The binder, a nanobody, covers a surface of helices, a loop and a strand on an antibiotic biosynthesis monooxygenase from Planctomycetaceae, where hydrophobic side chains lie beside charged ones.

Target sequence: MIYVNVLLTVREAADVPEIRQLLQKQGELSRAEPGCLRFEVYQSKNDSKVFILNEHWESQTALDAHRLAEAYTTIYVPRVLPRVDRVPHPSGLVQ

Starting binder: QVQLQESGGGSVQPGGSLTLSCAASGYTFSDYIMGWFRQAPGKENEGVAAISSDGVTTTYADSVKGRFTISRDNAKDTVYLRMNSLKPEDTAIYYCASFPYWDTKEGSGYYWGQGTQVTVSS

Structure prediction before any mutation:
């Protein structure tokens, strides 16, 4: 089980509506990928520029495949990443 | 410093072929996923093709499947895009990009080339 929590901060407030729509589409596509056990997108209620991606992947192989998949290569990399500051947190589950 | 330099762009007739090259320097090319992206006038940047660091796994946008082939040569630090059966809608500036296989290494980043123009005129 691979856990990744990603903090995205949109640089320009004017881009927030488009980034929100793009991240929604990215979540839809990612959840359909083999080995994706969770892909949830949250927008902060305290700061509308801030988004959190909560990702669960079955294996490292599934996560590696995600980085070649449609959501990552056609939405995330070309349209989201140029307009956000990204801080990924690969995580361990605390129980 | 990291440099990605595209070449091989130009003008062709519909149905023609071109091969784009992207030479990389300033980092460990063989550790990175490579992709080709394009932006037509007045359009969003879109992904065209991507290839895993070892060259085994490839993915393509539906609009180019069967016509375009991505490949890489890790000994030459170069990624290629062979484009066949070109159409006017393939007209765009084509960019190569390098993105990390692993998140979060300090100094790892998403790198972009300057772009090369491909024009398919009717």
């Amino acid at each position: 089980m691979i856990y990744v929590n990603v903090l995205l901060t949109v640089r320009e407030a004017a881009d927030v509506p488009e980034i929100r729509q793009l991240l929604q589409k990215q979540g839809e596509l990612s959840r359909a990928e083999p080995g994706c056990l969770r892909f949830e997108v949250y927008q902060s209620k305290n700061d509308s520029k801030v988004f959190i991606l909560n990702e669960h992947w079955e294996s490292q192989t599934a996560l590696d495949a995600h980085r070649l998949a449609e959501a990552y290569t056609t939405i995330y990399v070309p349209r989201v990443l140029p307009r956000v500051d990204r801080v990924p947190h690969p995580s361990g589950l605390v129980q | 410093q990291v440099q990605l330099q595209e070449s091989g762009g130009g003008s062709v007739q519909p149905g023609g072929s071109l091969t784009l090259s992207c030479a990389a320097s300033g980092y460990t090319f063989s550790d990175y996923i490579m992709g080709w992206f394009r932006q037509a006038p007045g359009k969003e940047n879109e992904g065209v093709a991507a290839i895993s660091s070892d060259g085994v796994t490839t993915t393509y946008a539906d609009s180019v499947k069967g016509r375009f082939t991505i490949s890489r040569d890790n000994a030459k630090d170069t990624v290629y895009l062979r484009m066949n059966s070109l159409k006017p809608e393939d007209t765009a500036i084509y960019y190569c990009a390098s993105f990390p296989y692993w998140d979060t290494k300090e100094g790892s980043g998403y790198y972009w080339g300057q772009g090369t123009q491909v024009t398919v005129s009717s």

All structures and outcomes are computed predictions, not laboratory measurements. Numbering runs sequentially along each chain, without an antibody scheme. Each trial modifies the parent sequence, meaning the best design so far.

Trial 1 changes phenylalanine 99 to asparagine and tyrosine 110 to glutamate in the binder's CDR3 loop. Phe99 rests against target Tyr72 and Val77, while Tyr110 hydrogen-bonds to target Tyr72 and touches Leu81. This variant is predicted to bind less tightly than the parent sequence. It has no reliable placement, perhaps because polar side chains suit this hydrophobic patch poorly.

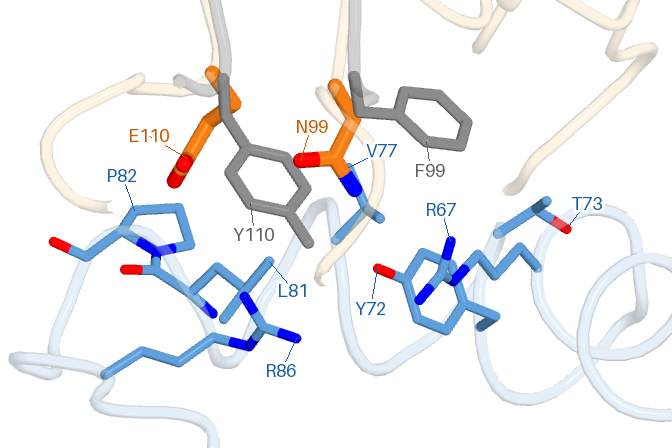
Phenylalanine 99 to asparagine and tyrosine 110 to glutamate, with old side chains gray, new ones orange, and target residues including Tyr72 and Val77 blue. Only one of the repeated predictions is pictured each time, with dashes for its possible hydrogen bonds; the discussion ignores those that don't recur across predictions.

Trial 2 changes isoleucine 33 to arginine in CDR1 and threonine 59 to leucine in CDR2. Ile33 touches target Arg67, and Thr59 contacts target Leu68, hydrogen-bonding to its backbone. Predicted binding worsens. The new contacts are uncertain, but repulsion between arginines or the lost hydroxyl could be responsible.

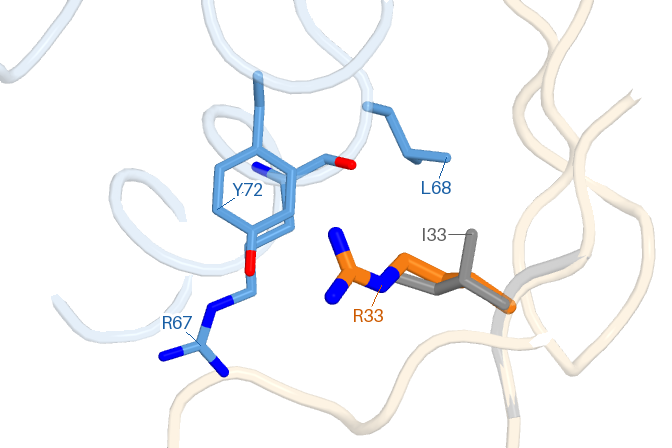
Isoleucine 33 to arginine, overlaid on the parent pose beside target Arg67 and Leu68.

Trial 3 changes threonine 57 to phenylalanine and proline 100 to glutamate. Thr57 in CDR2 lies against target Leu68, and Pro100 in CDR3 grazes target Arg67. Carrying both, the binder is expected to attach less firmly. No clear arrangement emerges; added bulk or a looser loop may be the cause.

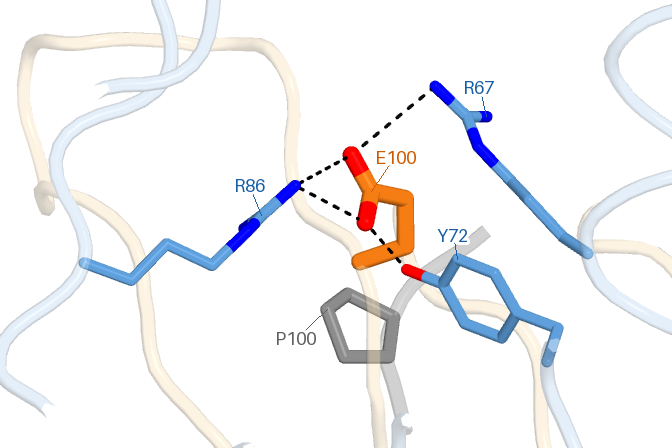
Proline 100 to glutamate near target Arg67, Tyr72 and Arg86.

Trial 4 changes aspartate 103 to asparagine and tyrosine 110 to asparagine. Asp103 in CDR3 forms salt bridges with target Arg67 and Arg86 and touches Pro88; Tyr110 meets target Tyr72 and Leu81. The modelled result is weaker binding. Placement is uncertain, plausibly because both a complementary charge and a packing ring are removed.

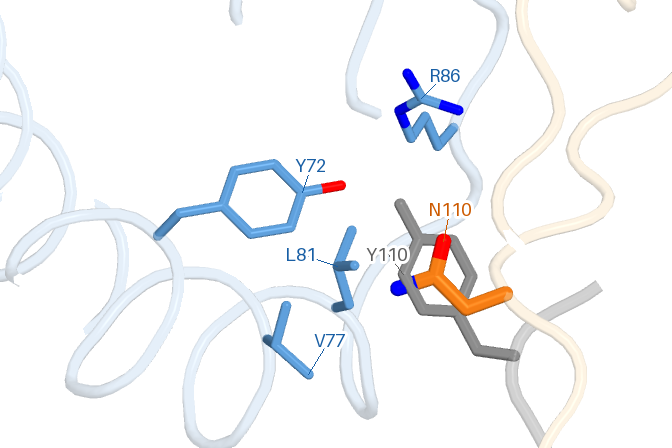
Tyrosine 110 to asparagine near target Tyr72 and Leu81.

Trial 5 changes the salt-bridging aspartate 103 to lysine and threonine 104, which has no steady contact, to arginine. The pair seems to diminish predicted affinity. The contacts are unresolved, though the target's arginines probably repel the added positive charges.

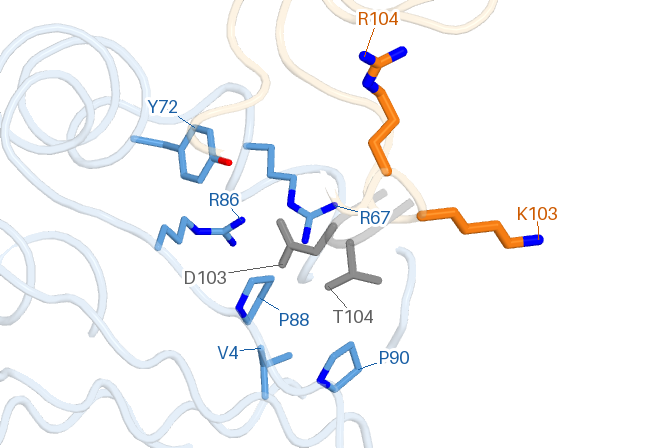
Aspartate 103 to lysine and threonine 104 to arginine, overlaid on the parent pose near target Arg67 and Arg86.

Trial 6 changes serine 52 to tryptophan and phenylalanine 99 to valine. Ser52 in CDR2 only brushes target Leu68, whereas Phe99 meets target Tyr72 and Val77. The combination hurts computed binding and leaves no dependable pose. Tryptophan may crowd the interface, or valine may fall short of the patch.

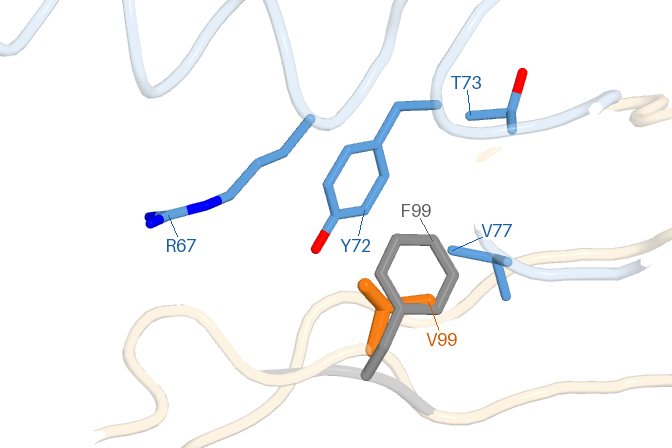
Phenylalanine 99 to valine near target Tyr72 and Val77.

Trial 7 changes serine 52 to tryptophan, tryptophan 102 to aspartate and aspartate 103 to methionine. Ser52 and Trp102 graze target Leu68 and Arg67 respectively, and Asp103 pairs with the target arginines. This variant is predicted to bind less tightly. Its placement is unreliable, with the lost salt bridges one plausible cause.

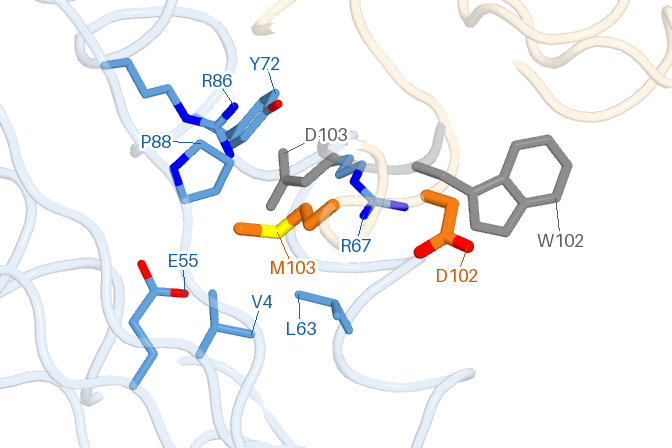
Tryptophan 102 to aspartate and aspartate 103 to methionine near target Arg67 and Arg86.

Trial 8 changes phenylalanine 99 to leucine and tryptophan 102 to arginine. Phe99 sits on target Tyr72 and Val77, while Trp102 hardly reaches target Arg67. Predicted binding improves, and the variant becomes the parent sequence. Leu99 retains only target Val77, but Arg102 touches target Gln60 and forms a salt bridge with Asp64. That pairing may contribute, although the changes are tested together.

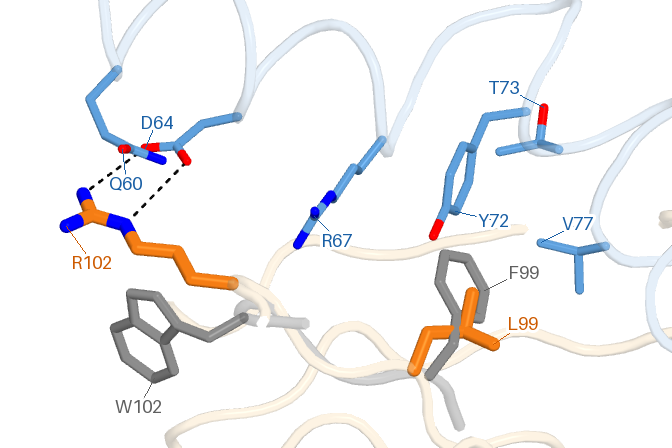
Phenylalanine 99 to leucine and tryptophan 102 to arginine near target Gln60, Asp64 and Val77.

Trial 9 changes serine 52 to glycine, threonine 59 to histidine and tyrosine 101 to phenylalanine. The first two border target Leu68; Tyr101 touches target Asp64 and hydrogen-bonds through its own backbone to target Arg67. The binder is expected to attach about as firmly, so the parent sequence stays. His59 hydrogen-bonds to target Thr73 and the Leu68 backbone, without evident benefit. Phe101 preserves the earlier contacts, suggesting that the hydroxyl is dispensable.

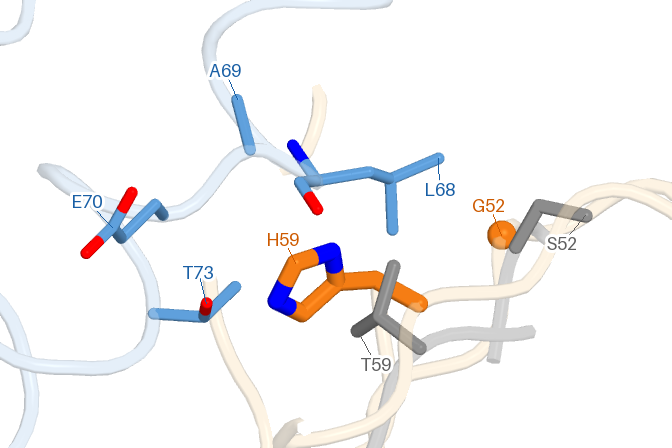
Serine 52 to glycine and threonine 59 to histidine near target Leu68, Glu70 and Thr73.

Trial 10 changes serine 52 to phenylalanine, leucine 99 to isoleucine and tyrosine 110 to tryptophan. Ser52 skims target Leu68, Leu99 touches target Val77, and Tyr110 meets target Tyr72, Leu81 and Arg86. The predicted result is a large loss of binding. No trustworthy pose remains. All the replacements are hydrophobic, so poor shape fit is a possible reason.

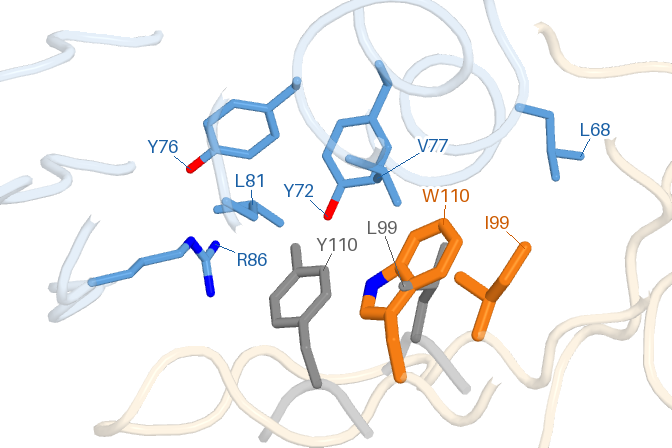
Leucine 99 to isoleucine and tyrosine 110 to tryptophan near target Tyr72, Val77 and Leu81.

Trial 11 changes tyrosine 101 to lysine and aspartate 103 to leucine. Tyr101 contacts target Asp64 and Arg67; Asp103 bridges the target arginines and touches Pro88 and Pro90. Computed affinity seems to fall sharply. The new contacts are unknown, but leucine cannot form salt bridges, which probably matters.

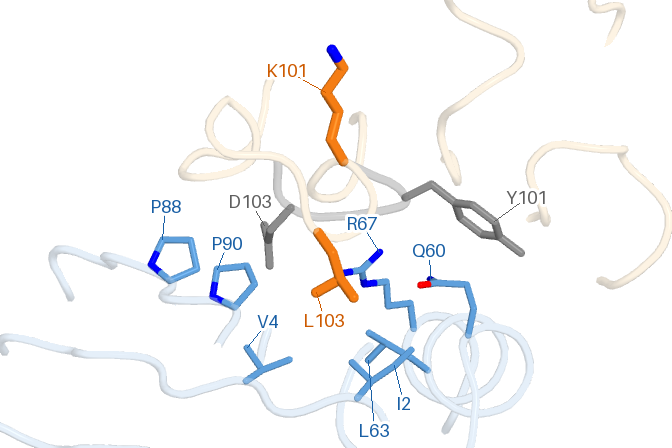
Tyrosine 101 to lysine and aspartate 103 to leucine near target Arg67, Pro88 and Pro90.

Trial 12 changes threonine 57 to valine, tyrosine 101 to asparagine and tyrosine 110 to leucine. Their target partners include Leu68, Asp64 and Tyr72, respectively. The set neither helps nor hurts predicted binding appreciably and is not kept. Val57 still touches target Leu68, Asn101 has no steady contact, and Leu110 lies against target Val77 and Leu81. Hydrophobic packing at 110 may offset the lost hydrogen bond.

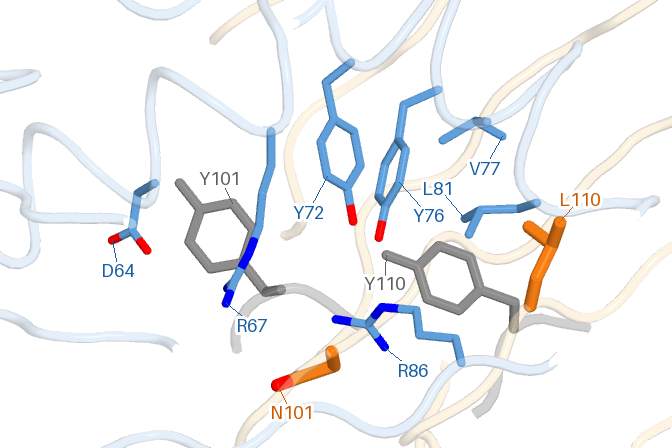
Tyrosine 101 to asparagine and tyrosine 110 to leucine near target Asp64, Val77 and Leu81.

Trial 13 changes serine 52 to aspartate, leucine 99 to phenylalanine and serine 108 to glutamine. On the target, the old residues respectively graze Leu68, touch Val77 and touch Pro88. This variant is predicted to bind about as tightly as the parent sequence, which stays. Asp52 settles against target Leu68, Phe99 regains target Tyr72, and Gln108 loses steady contact. The tolerated reversal at 99 hints that Arg102 drove the gain in trial 8.

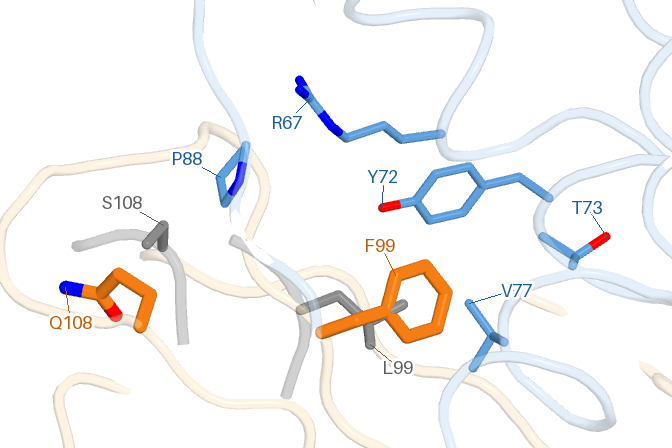
Leucine 99 to phenylalanine and serine 108 to glutamine near target Tyr72, Val77 and Pro88.

Trial 14 changes threonine 57 to serine and arginine 102 to tyrosine. Thr57 contacts target Leu68, and Arg102 engages target Gln60 and Asp64. Modelled binding roughly holds, and the parent sequence is retained. Ser57 scarcely reaches target Leu68, while Tyr102 nestles among target Val4, Leu63, Arg67, Tyr72 and Arg86. This packing may balance losses that include the salt bridges to target Asp64 and Arg86.

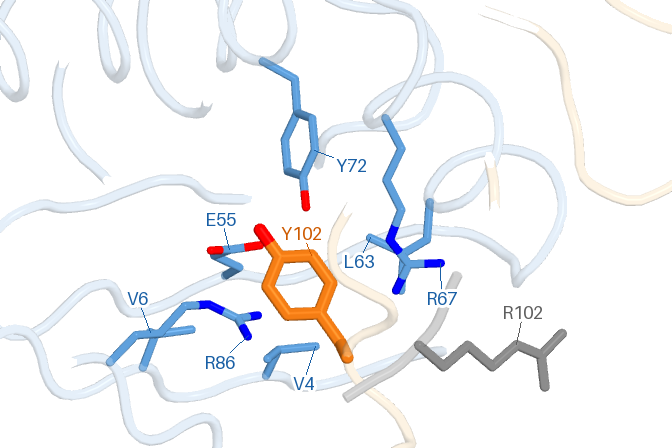
Arginine 102 to tyrosine near target Leu63, Arg67 and Tyr72, with the old binder overlaid on the new pose.

Trial 15 changes leucine 99 to tryptophan and tyrosine 101 to threonine. Leu99 touches target Val77, and Tyr101 contacts target Asp64 and Arg67. Carrying both, the binder is expected to attach far more firmly, and it becomes the parent sequence. Trp99 spans target Tyr72, Thr73 and Val77 and hydrogen-bonds to the Arg67 backbone. Thr101 makes only glancing contact, and framework Trp112 gains target Pro82. The indole's breadth and hydrogen-bond donor offer a likely explanation, though neither change is isolated.

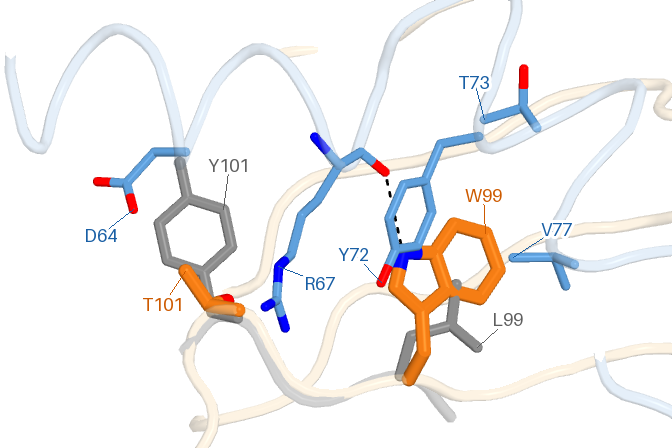
Leucine 99 to tryptophan and tyrosine 101 to threonine near target Arg67, Tyr72, Thr73 and Val77.

Trial 16 changes aspartate 31 to leucine in CDR1, with lysine 105 to proline and serine 108 to tryptophan in CDR3. Only Ser108 has a steady contact, with target Pro88. The predicted result is improved binding, and all three are kept. Trp108 rests on target Pro88 and hydrogen-bonds to the Arg86 backbone, which may secure the strand. Leu31 and Pro105 lack steady contacts but could help indirectly.

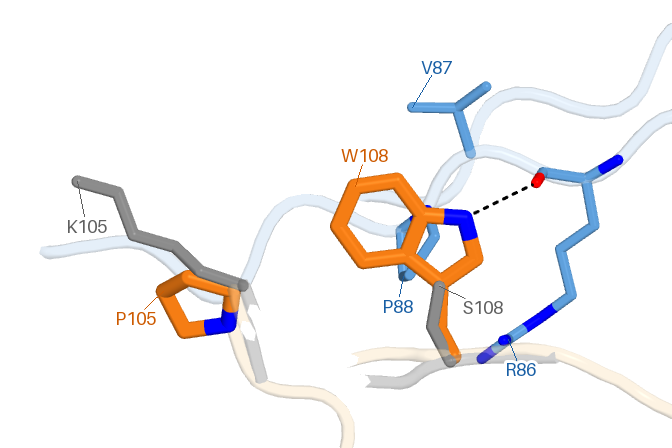
Lysine 105 to proline and serine 108 to tryptophan, with target Arg86, Val87 and Pro88.

The best design carries Leu31, Trp99, Thr101, Arg102, Pro105 and Trp108. It has a confidently modelled interface and is predicted to bind far better than the starting binder.

Final binder: QVQLQESGGGSVQPGGSLTLSCAASGYTFSLYIMGWFRQAPGKENEGVAAISSDGVTTTYADSVKGRFTISRDNAKDTVYLRMNSLKPEDTAIYYCASWPTRDTPEGWGYYWGQGTQVTVSS

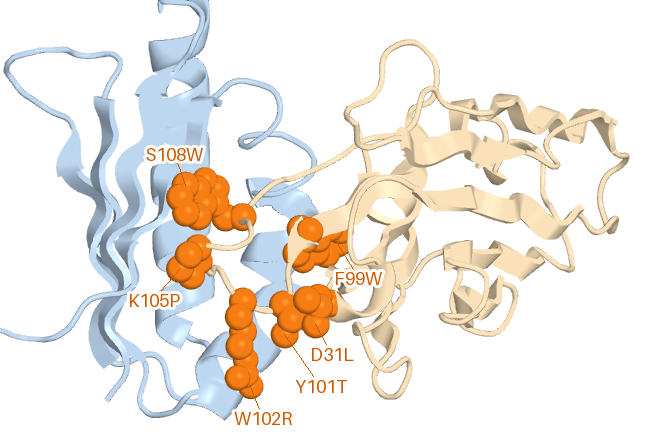
The final complex, with the target pale blue, the binder pale orange and side chains that differ from the start as orange spheres.

The predictions favor an interface led by CDR3. Tryptophan at binder position 99 covers the target's Tyr72 and Val77 patch, and tryptophan at 108 covers target Pro88, each also bonding to the target backbone. Binder Asp103 complements target Arg67 and Arg86. Position 102 accepts arginine, facing target Asp64, or a differently packed tyrosine, and 110 accepts tyrosine or leucine. The unchanged framework residues Phe37, Glu44, Asn45 and Trp112 hold the target loop from Val77 to Pro82, while binder positions 57 and 101 tolerate several side chains. The predictions disfavor replacing Asp103, large aromatics at 52, asparagine or beta-branched residues at 99, and glutamate, asparagine or tryptophan at 110, although each was tested only alongside other changes.